Editing a nanobody against an FHA domain-containing protein

The starting design is a nanobody (VHH) of 125 residues that sits with its CDR3 loop against strands and loops of the target, an FHA domain-containing protein from Eubacteriales. The structures and binding effects described here may be plausible, but all are computed and none is measured.

Target sequence: MTYVNNTHTMRVTRSLAMSSELSGAMICVRGAAVGKMIMLPSDKRMIVGRDSSVCNYAVSGLKVSRKHLEITYIGAMNKYRVVDYSSNGTFIGNHERLKKNYEYYLEPRTELKLGNSENIYKLK

Starting nanobody: QVQLVESGGGSVQAGGSLRLSCAASGNISSVKAYGWFRQGPGKEREGVASIITDDGKTYYTDSVKGRFTISQDNAKNTIYLQMNSLKPEDTAMYFCAGALQPGTGRILSAAFLYWGRGTQVTVSS

Folding the sequences together gives this model.
Amino acid sequence: MTYVNNTHTMRVTRSLAMSSELSGAMICVRGAAVGKMIMLPSDKRMIVGRDSSVCNYAVSGLKVSRKHLEITYIGAMNKYRVVDYSSNGTFIGNHERLKKNYEYYLEPRTELKLGNSENIYKLK
Amino acid sequence: QVQLVESGGGSVQAGGSLRLSCAASGNISSVKAYGWFRQGPGKEREGVASIITDDGKTYYTDSVKGRFTISQDNAKNTIYLQMNSLKPEDTAMYFCAGALQPGTGRILSAAFLYWGRGTQVTVSS
Repeated sequence: MTYVNNTHTMRVTRSLAMSSELSGAMICVRGAAVGKMIMLPSDKRMIVGRDSSVCNYAVSGLKVSRKHLEITYIGAMNKYRVVDYSSNGTFIGNHERLKKNYEYYLEPRTELKLGNSENIYKLK
Repeated sequence: QVQLVESGGGSVQAGGSLRLSCAASGNISSVKAYGWFRQGPGKEREGVASIITDDGKTYYTDSVKGRFTISQDNAKNTIYLQMNSLKPEDTAMYFCAGALQPGTGRILSAAFLYWGRGTQVTVSS
């Protein structure tokens, strides 16, 4: 990334650099990987599930699908775009099941349950 | 991109009525549902009403059923919330929202992508 010192170029470069450096995260709060924090770079689609050959992040669990969900941190909105692809579901908040193949825009601190209560990630 | 601009808020005595309007512009053909949400002082934002653009099906939270009506005017690209029999507990900032897919009966803020800046409704006892 190249920085240029004139005012107009600096604004464009700084804006692009801030966007490309923005990252959300999720932390495992229940499951085999408790305590692990996974960085979610802004605007990068991250696939989560049991099958490491198709997922960016692999999660163990009897109720976790091979391709369970996709998650993208949207830095401009400070929200997480999530789409569920799973057989056993992805759940938020008070046990609300996400409709399969629908886009959701989740806020920081939302907890995601993958399949059941044995795999829970908190969005940062 | 879709822009949503609310209007029609104000102060009213309990038992009164107000009609909120939400003017939609931009790529509005992509919007499959509109919703009204509200946020009272110190409270979480909650769903109030929603309408599916294609078939006009509506959904309401229990606390407003029979008193509030959501509707759309496609010629004006405007969504309305008619609020009757207003109560002090209806006092809130009211937001218009748009979603890229039809709702499922629950009016979840997470399902809505586009948001207006809100219009204040104050109901005096």

Numbering is sequential along each chain, with no antibody scheme applied. Nanobody Q101 lies against target Y102 and E103 and hydrogen-bonds to the E103 backbone. Nanobody T104 meets target K99, while R106 and L108 rest against target E96, R106 through a salt bridge. Nanobody A110 and A111 touch target Y104, and A110 makes a backbone-to-backbone hydrogen bond with the strand residue Y105. Nanobody L113 leans on target M77 and Y105.

Every edit falls in the nanobody's CDR3. Each mutant is made from, and compared with, the best design so far, called the incumbent.

1. What does A to P at position 111 do? It is predicted to impair binding severely. The alanine lay against target Y104, and the mutant cannot be placed reliably. Proline restricts the backbone, which may disturb the neighbouring hydrogen bond to target Y105. The starting design remains the incumbent.

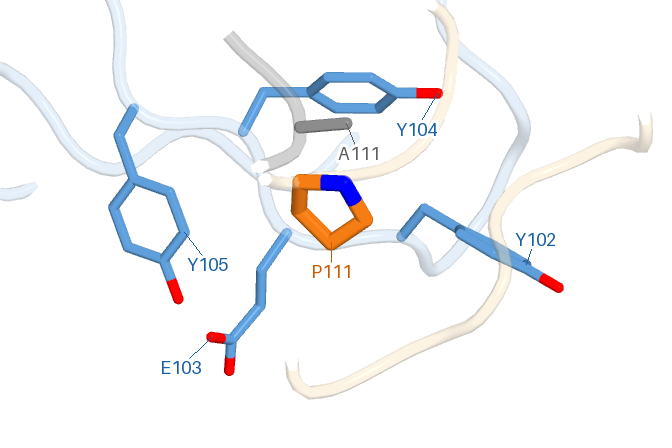
A111P laid onto the earlier pose near target Y102 to Y105, with the old side chain gray, the new one orange and target residues blue. Here and below, any dashes link polar atoms that lie close in one sampled model; the text counts only contacts that most of the models share.

2. How does L to K at position 113 fare? Computed binding goes up, and this mutant becomes the incumbent. Leucine touched target M77 and Y105, whereas lysine touches only Y105. Its long chain can lie along a ring with the charge left in water, though the contacts alone do not explain the gain.

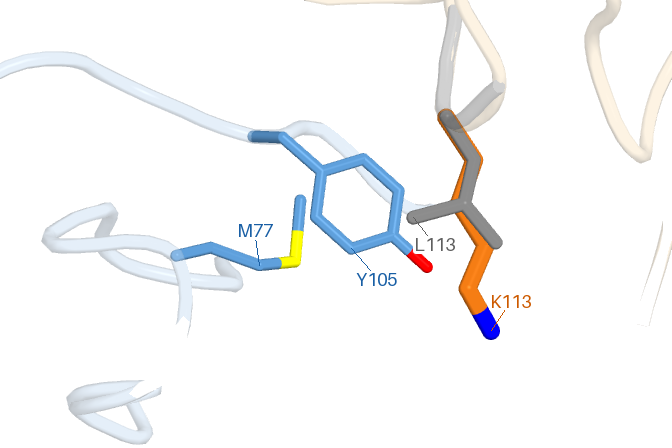
L113K with target M77 and Y105.

3. What follows from F to Y at position 112? Computed binding is about level, and the edit is not kept. Both rings only graze target Y105, so the added hydroxyl probably has little to engage.

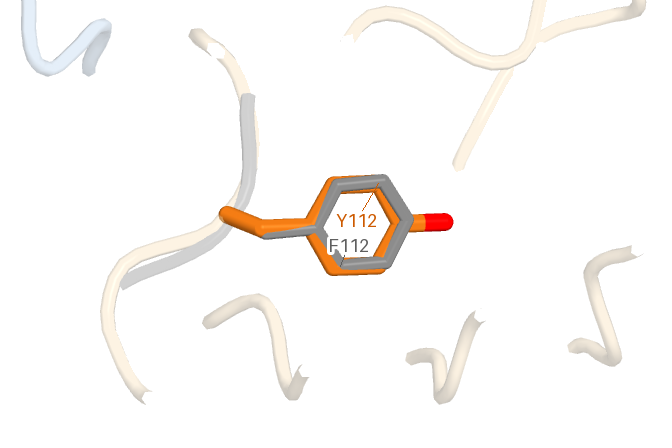
F112Y, with no target residue close enough to be drawn.

4. What about L to Y at position 100? Computed binding goes down steeply, and the incumbent stays. Leucine just brushed target E103 and Y105; with tyrosine, no trustworthy arrangement emerges. The ring may be too bulky for this spot.

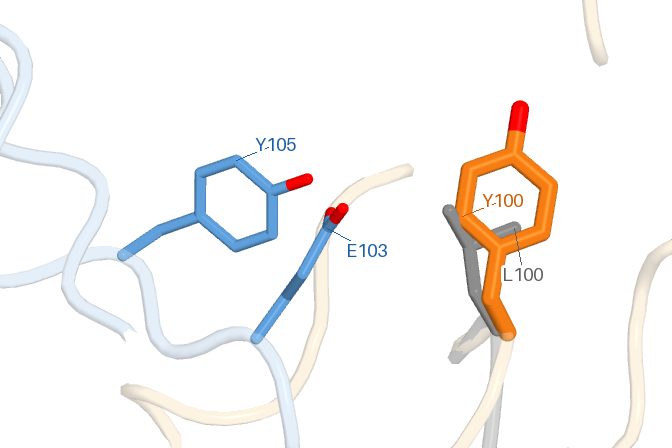
L100Y laid onto the earlier pose, with target E103 and Y105.

5. And L to V at position 100? Predicted binding is essentially unchanged, so leucine stays. Valine trades glancing contact with target E103 and Y105 for a firmer touch on E103 alone. The position appears to tolerate a smaller aliphatic side chain.

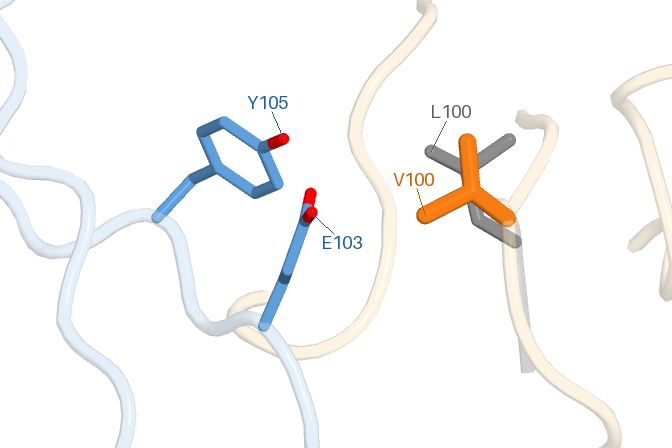
L100V with target E103 and Y105.

6. What comes of Q to I at position 101? The edit is predicted to impair binding greatly and is dropped. Isoleucine keeps target Y102 and reaches Y104, but gives up E103 and the hydrogen bond to its backbone. Nanobody T104 also leaves target K99. Hydrophobic contact seems a poor substitute for glutamine's polar link.

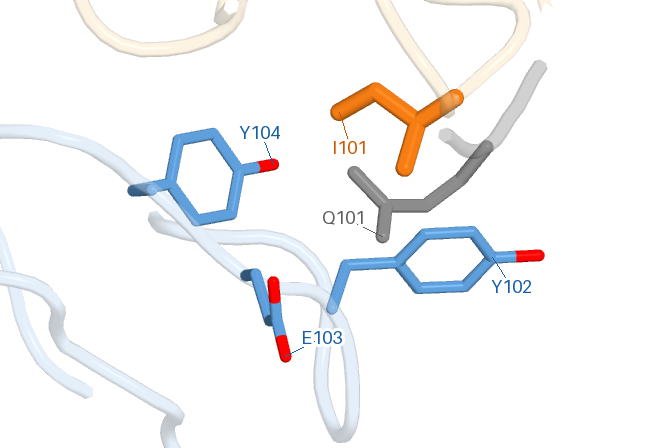
Q101I with target Y102, E103 and Y104.

7. How does R to I at position 106 turn out? Computed binding goes down sharply, leaving the incumbent in place. Arginine formed a salt bridge with target E96, which a short, uncharged side chain cannot do. That loss may be why the mutant finds no dependable fit.

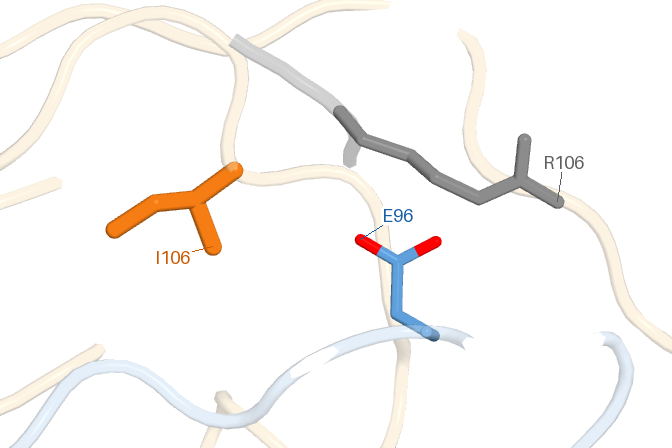
R106I laid onto the earlier pose, with target E96.

8. What happens with L to G at position 108, A to F at position 110 and A to V at position 111? Together they are predicted to impair binding heavily, and none is kept. The original residues met target E96, the Y105 backbone and Y104, respectively, while the mutant's placement is uncertain. Removing one side chain and enlarging two could spoil the fit, but the effects cannot be separated.

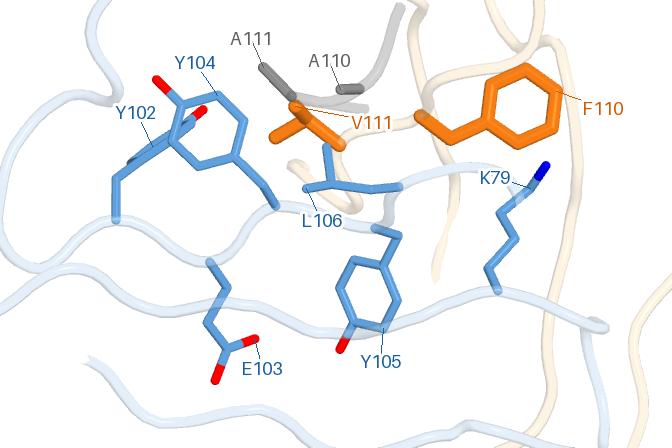
A110F and A111V with target K79 and Y102 to L106.

9. What do L to I at position 100, G to D at position 103 and G to E at position 105 bring? The trio is predicted to improve binding and joins K113 in the new incumbent. Where glycine had no lasting contact, nanobody D103 lies against target K99 and Y102, forms a salt bridge with K99 and hydrogen-bonds to Y104. Nanobody I100 still skims target E103 and Y105, and E105, like the glycine before it, has no steady partner. Elsewhere, nanobody R106 gains a hydrogen bond to the target R97 backbone and A110 settles against Y104, while T104 leaves K99. Pairing aspartate with lysine is a plausible cause, though no mutant isolates it.

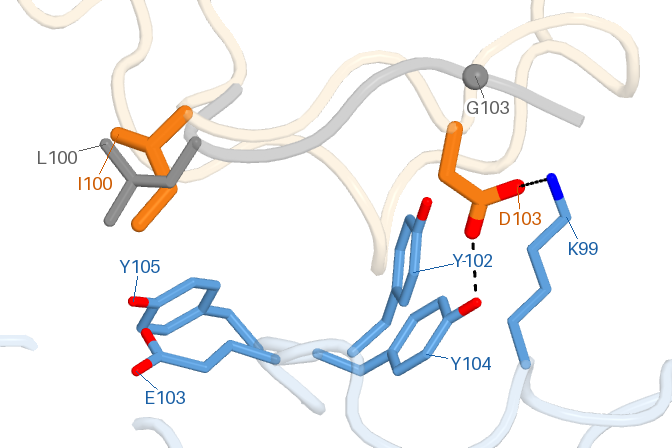
G103D and L100I with target K99 and Y102 to Y105.

10. How do R to N at position 106, L to M at position 108 and F to N at position 112 compare? Computed binding goes far down, and the incumbent holds. No reliable complex is modelled. Before, L108 touched target E96, F112 grazed Y105, and R106 bonded to E96 and R97. Asparagine cannot make arginine's salt bridge, a likely problem, but the other edits may contribute.

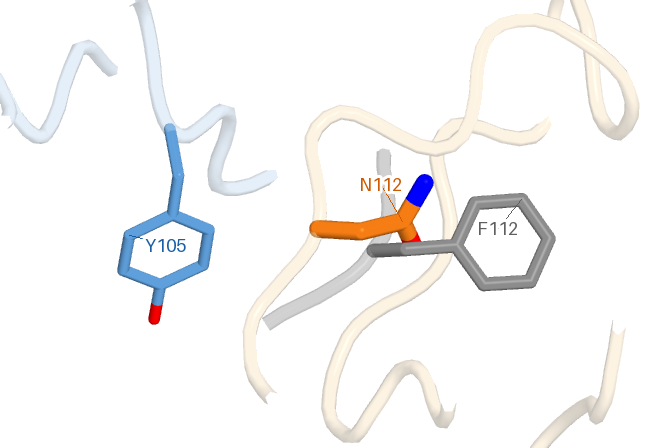
F112N laid onto the earlier pose, with target Y105.

11. What results from D to H at position 103, F to L at position 112 and K to R at position 113? They are predicted to impair binding and are set aside. Histidine keeps target Y102 but loses the K99 salt bridge and the Y104 hydrogen bond. Positions 112 and 113 meet target Y105 much as before. Nanobody R106 also loses its bond to target R97, and A110 its contact with Y104. This suggests that the negative charge at 103 matters, without proving it.

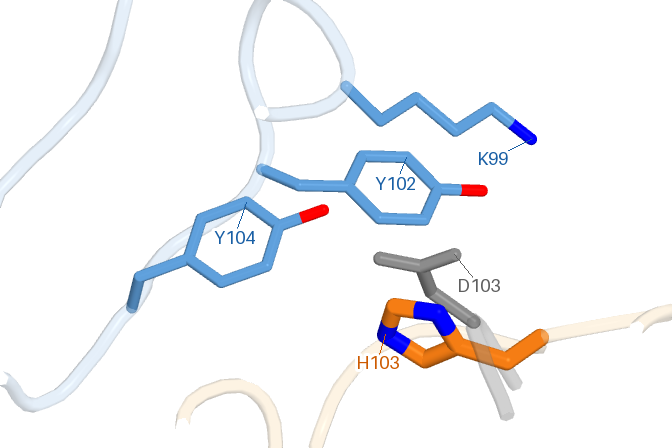
D103H with target K99, Y102 and Y104.

12. What of R to F at position 106, A to Q at position 110 and F to Y at position 112? A large fall in computed binding leaves the incumbent standing. F106 holds neither target E96 nor R97. Q110 keeps the backbone bond to target Y105 but shifts from Y104 to I92 and L106, and Y112 still grazes Y105. Nanobody D103 swaps its hydrogen bond to target Y104 for a backbone one with K99, L108 reaches Y104, and Q101 loosens against E103. Since Y112 alone was neutral earlier, the other two edits are likelier causes.

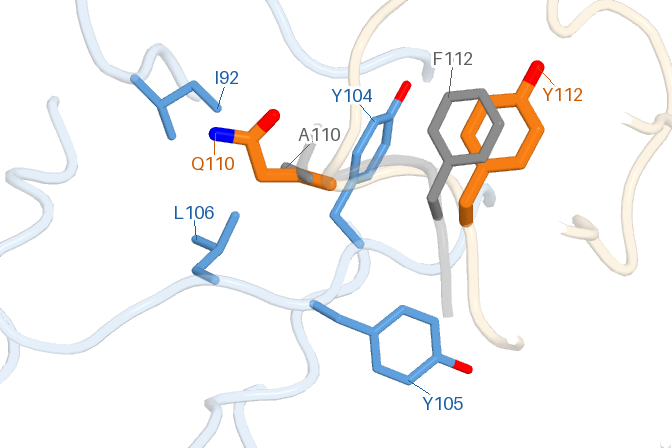
A110Q and F112Y with target I92, Y104, Y105 and L106.

13. Where do I to S at position 100, L to V at position 108 and F to M at position 112 lead? Computed binding goes down a long way, and all three are discarded. S100 brushes only target E103, V108 scarcely reaches E96, and M112 stays marginal at Y105. Nanobody P102 gains a backbone hydrogen bond with target Y102, but D103 loses Y102 and Y104, and A110 loses Y104. The smaller side chains may support the loop less well.

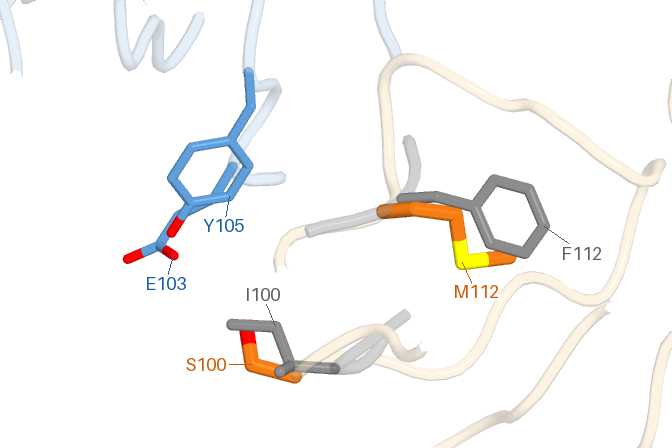
I100S and F112M with target E103 and Y105.

14. What is the effect of L to T at position 108, A to V at position 110 and A to G at position 111? The set is predicted to impair binding strongly and is not carried forward. V110 keeps its contacts and adds target L106, but T108 only skims E96, and G111, lacking alanine's methyl, only skims E103 and Y104. Hydrogen bonds from nanobody D103 to target Y104 and from R106 to R97 disappear. The looser fit may outweigh the added contact.

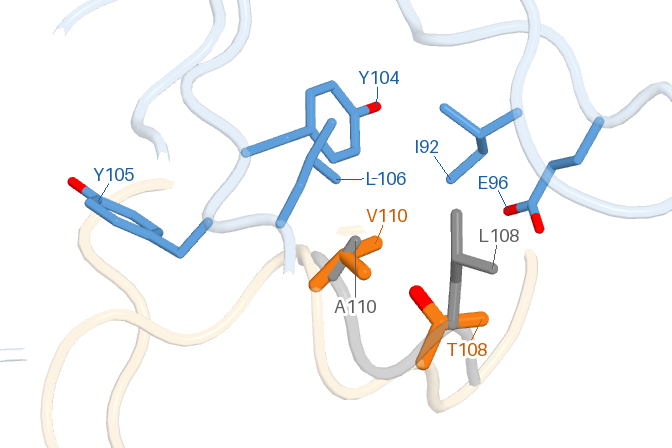
A110V and L108T with target I92, E96 and Y104 to L106.

15. What does R to K at position 106 change? Computed binding goes down, so arginine stays. Lysine preserves the salt bridge with target E96 but loses the hydrogen bond to the R97 backbone. Charge seems to do part of the job, with arginine's broader guanidinium group able to serve both partners.

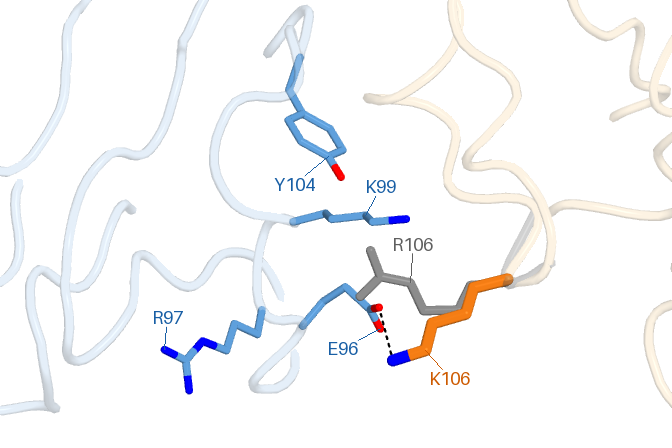
R106K with target E96, R97, K99 and Y104.

16. How does L to F at position 108 do? It is predicted to impair binding drastically and is rejected. Leucine rested against target E96, and the mutant has no credible placement. A rigid ring may crowd the space beside the salt bridge.

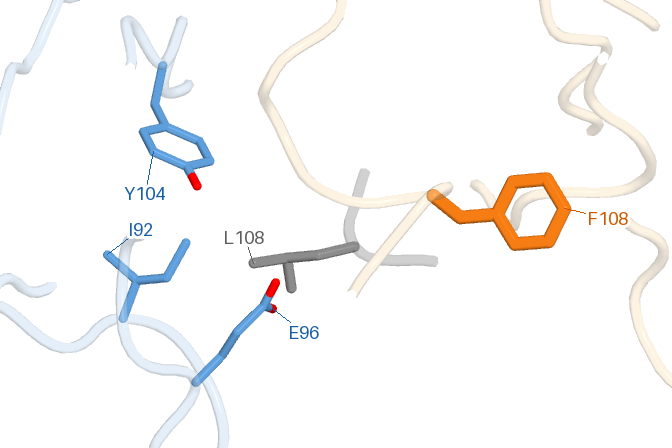
L108F laid onto the earlier pose, with target I92, E96 and Y104.

The best design overall is mutant 9, carrying I100, D103, E105 and K113. Its predicted binding is far better than the starting design's, and its interface is modelled with confidence.

Final nanobody: QVQLVESGGGSVQAGGSLRLSCAASGNISSVKAYGWFRQGPGKEREGVASIITDDGKTYYTDSVKGRFTISQDNAKNTIYLQMNSLKPEDTAMYFCAGAIQPDTERILSAAFKYWGRGTQVTVSS

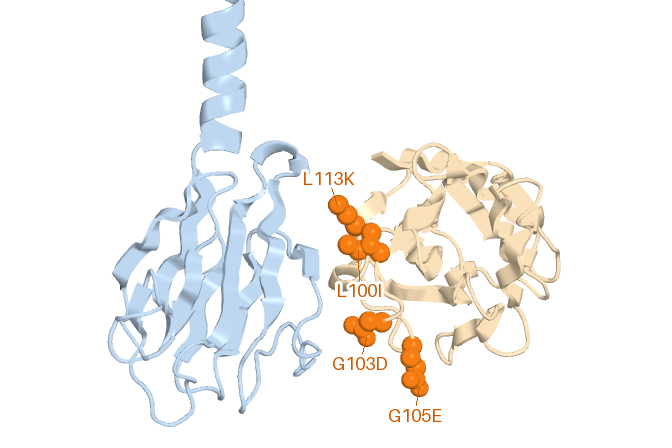
The final complex, with the target pale blue, the nanobody pale orange and side chains that differ from the start as orange spheres.

For this target, the predictions favor a CDR3 that matches the loop charges and lies close along the strand at Y104 and Y105. On the nanobody, they favor arginine at 106 for target E96 and R97, glutamine at 101 for the E103 backbone and, less certainly, aspartate at 103 for K99 and Y104. Leucine suits 108 beside target E96, and lysine suits 113 against Y105. Alanines fit at 110 and 111, where the backbone of 110 bonds to target Y105, although most alternatives were tried only in combination. Position 100 accepts a modest aliphatic residue, and 112 takes either phenylalanine or tyrosine. The predictions argue against aromatic rings at 100 or 108, proline at 111, a hydrophobic replacement such as isoleucine at 101, and above all an uncharged residue at 106.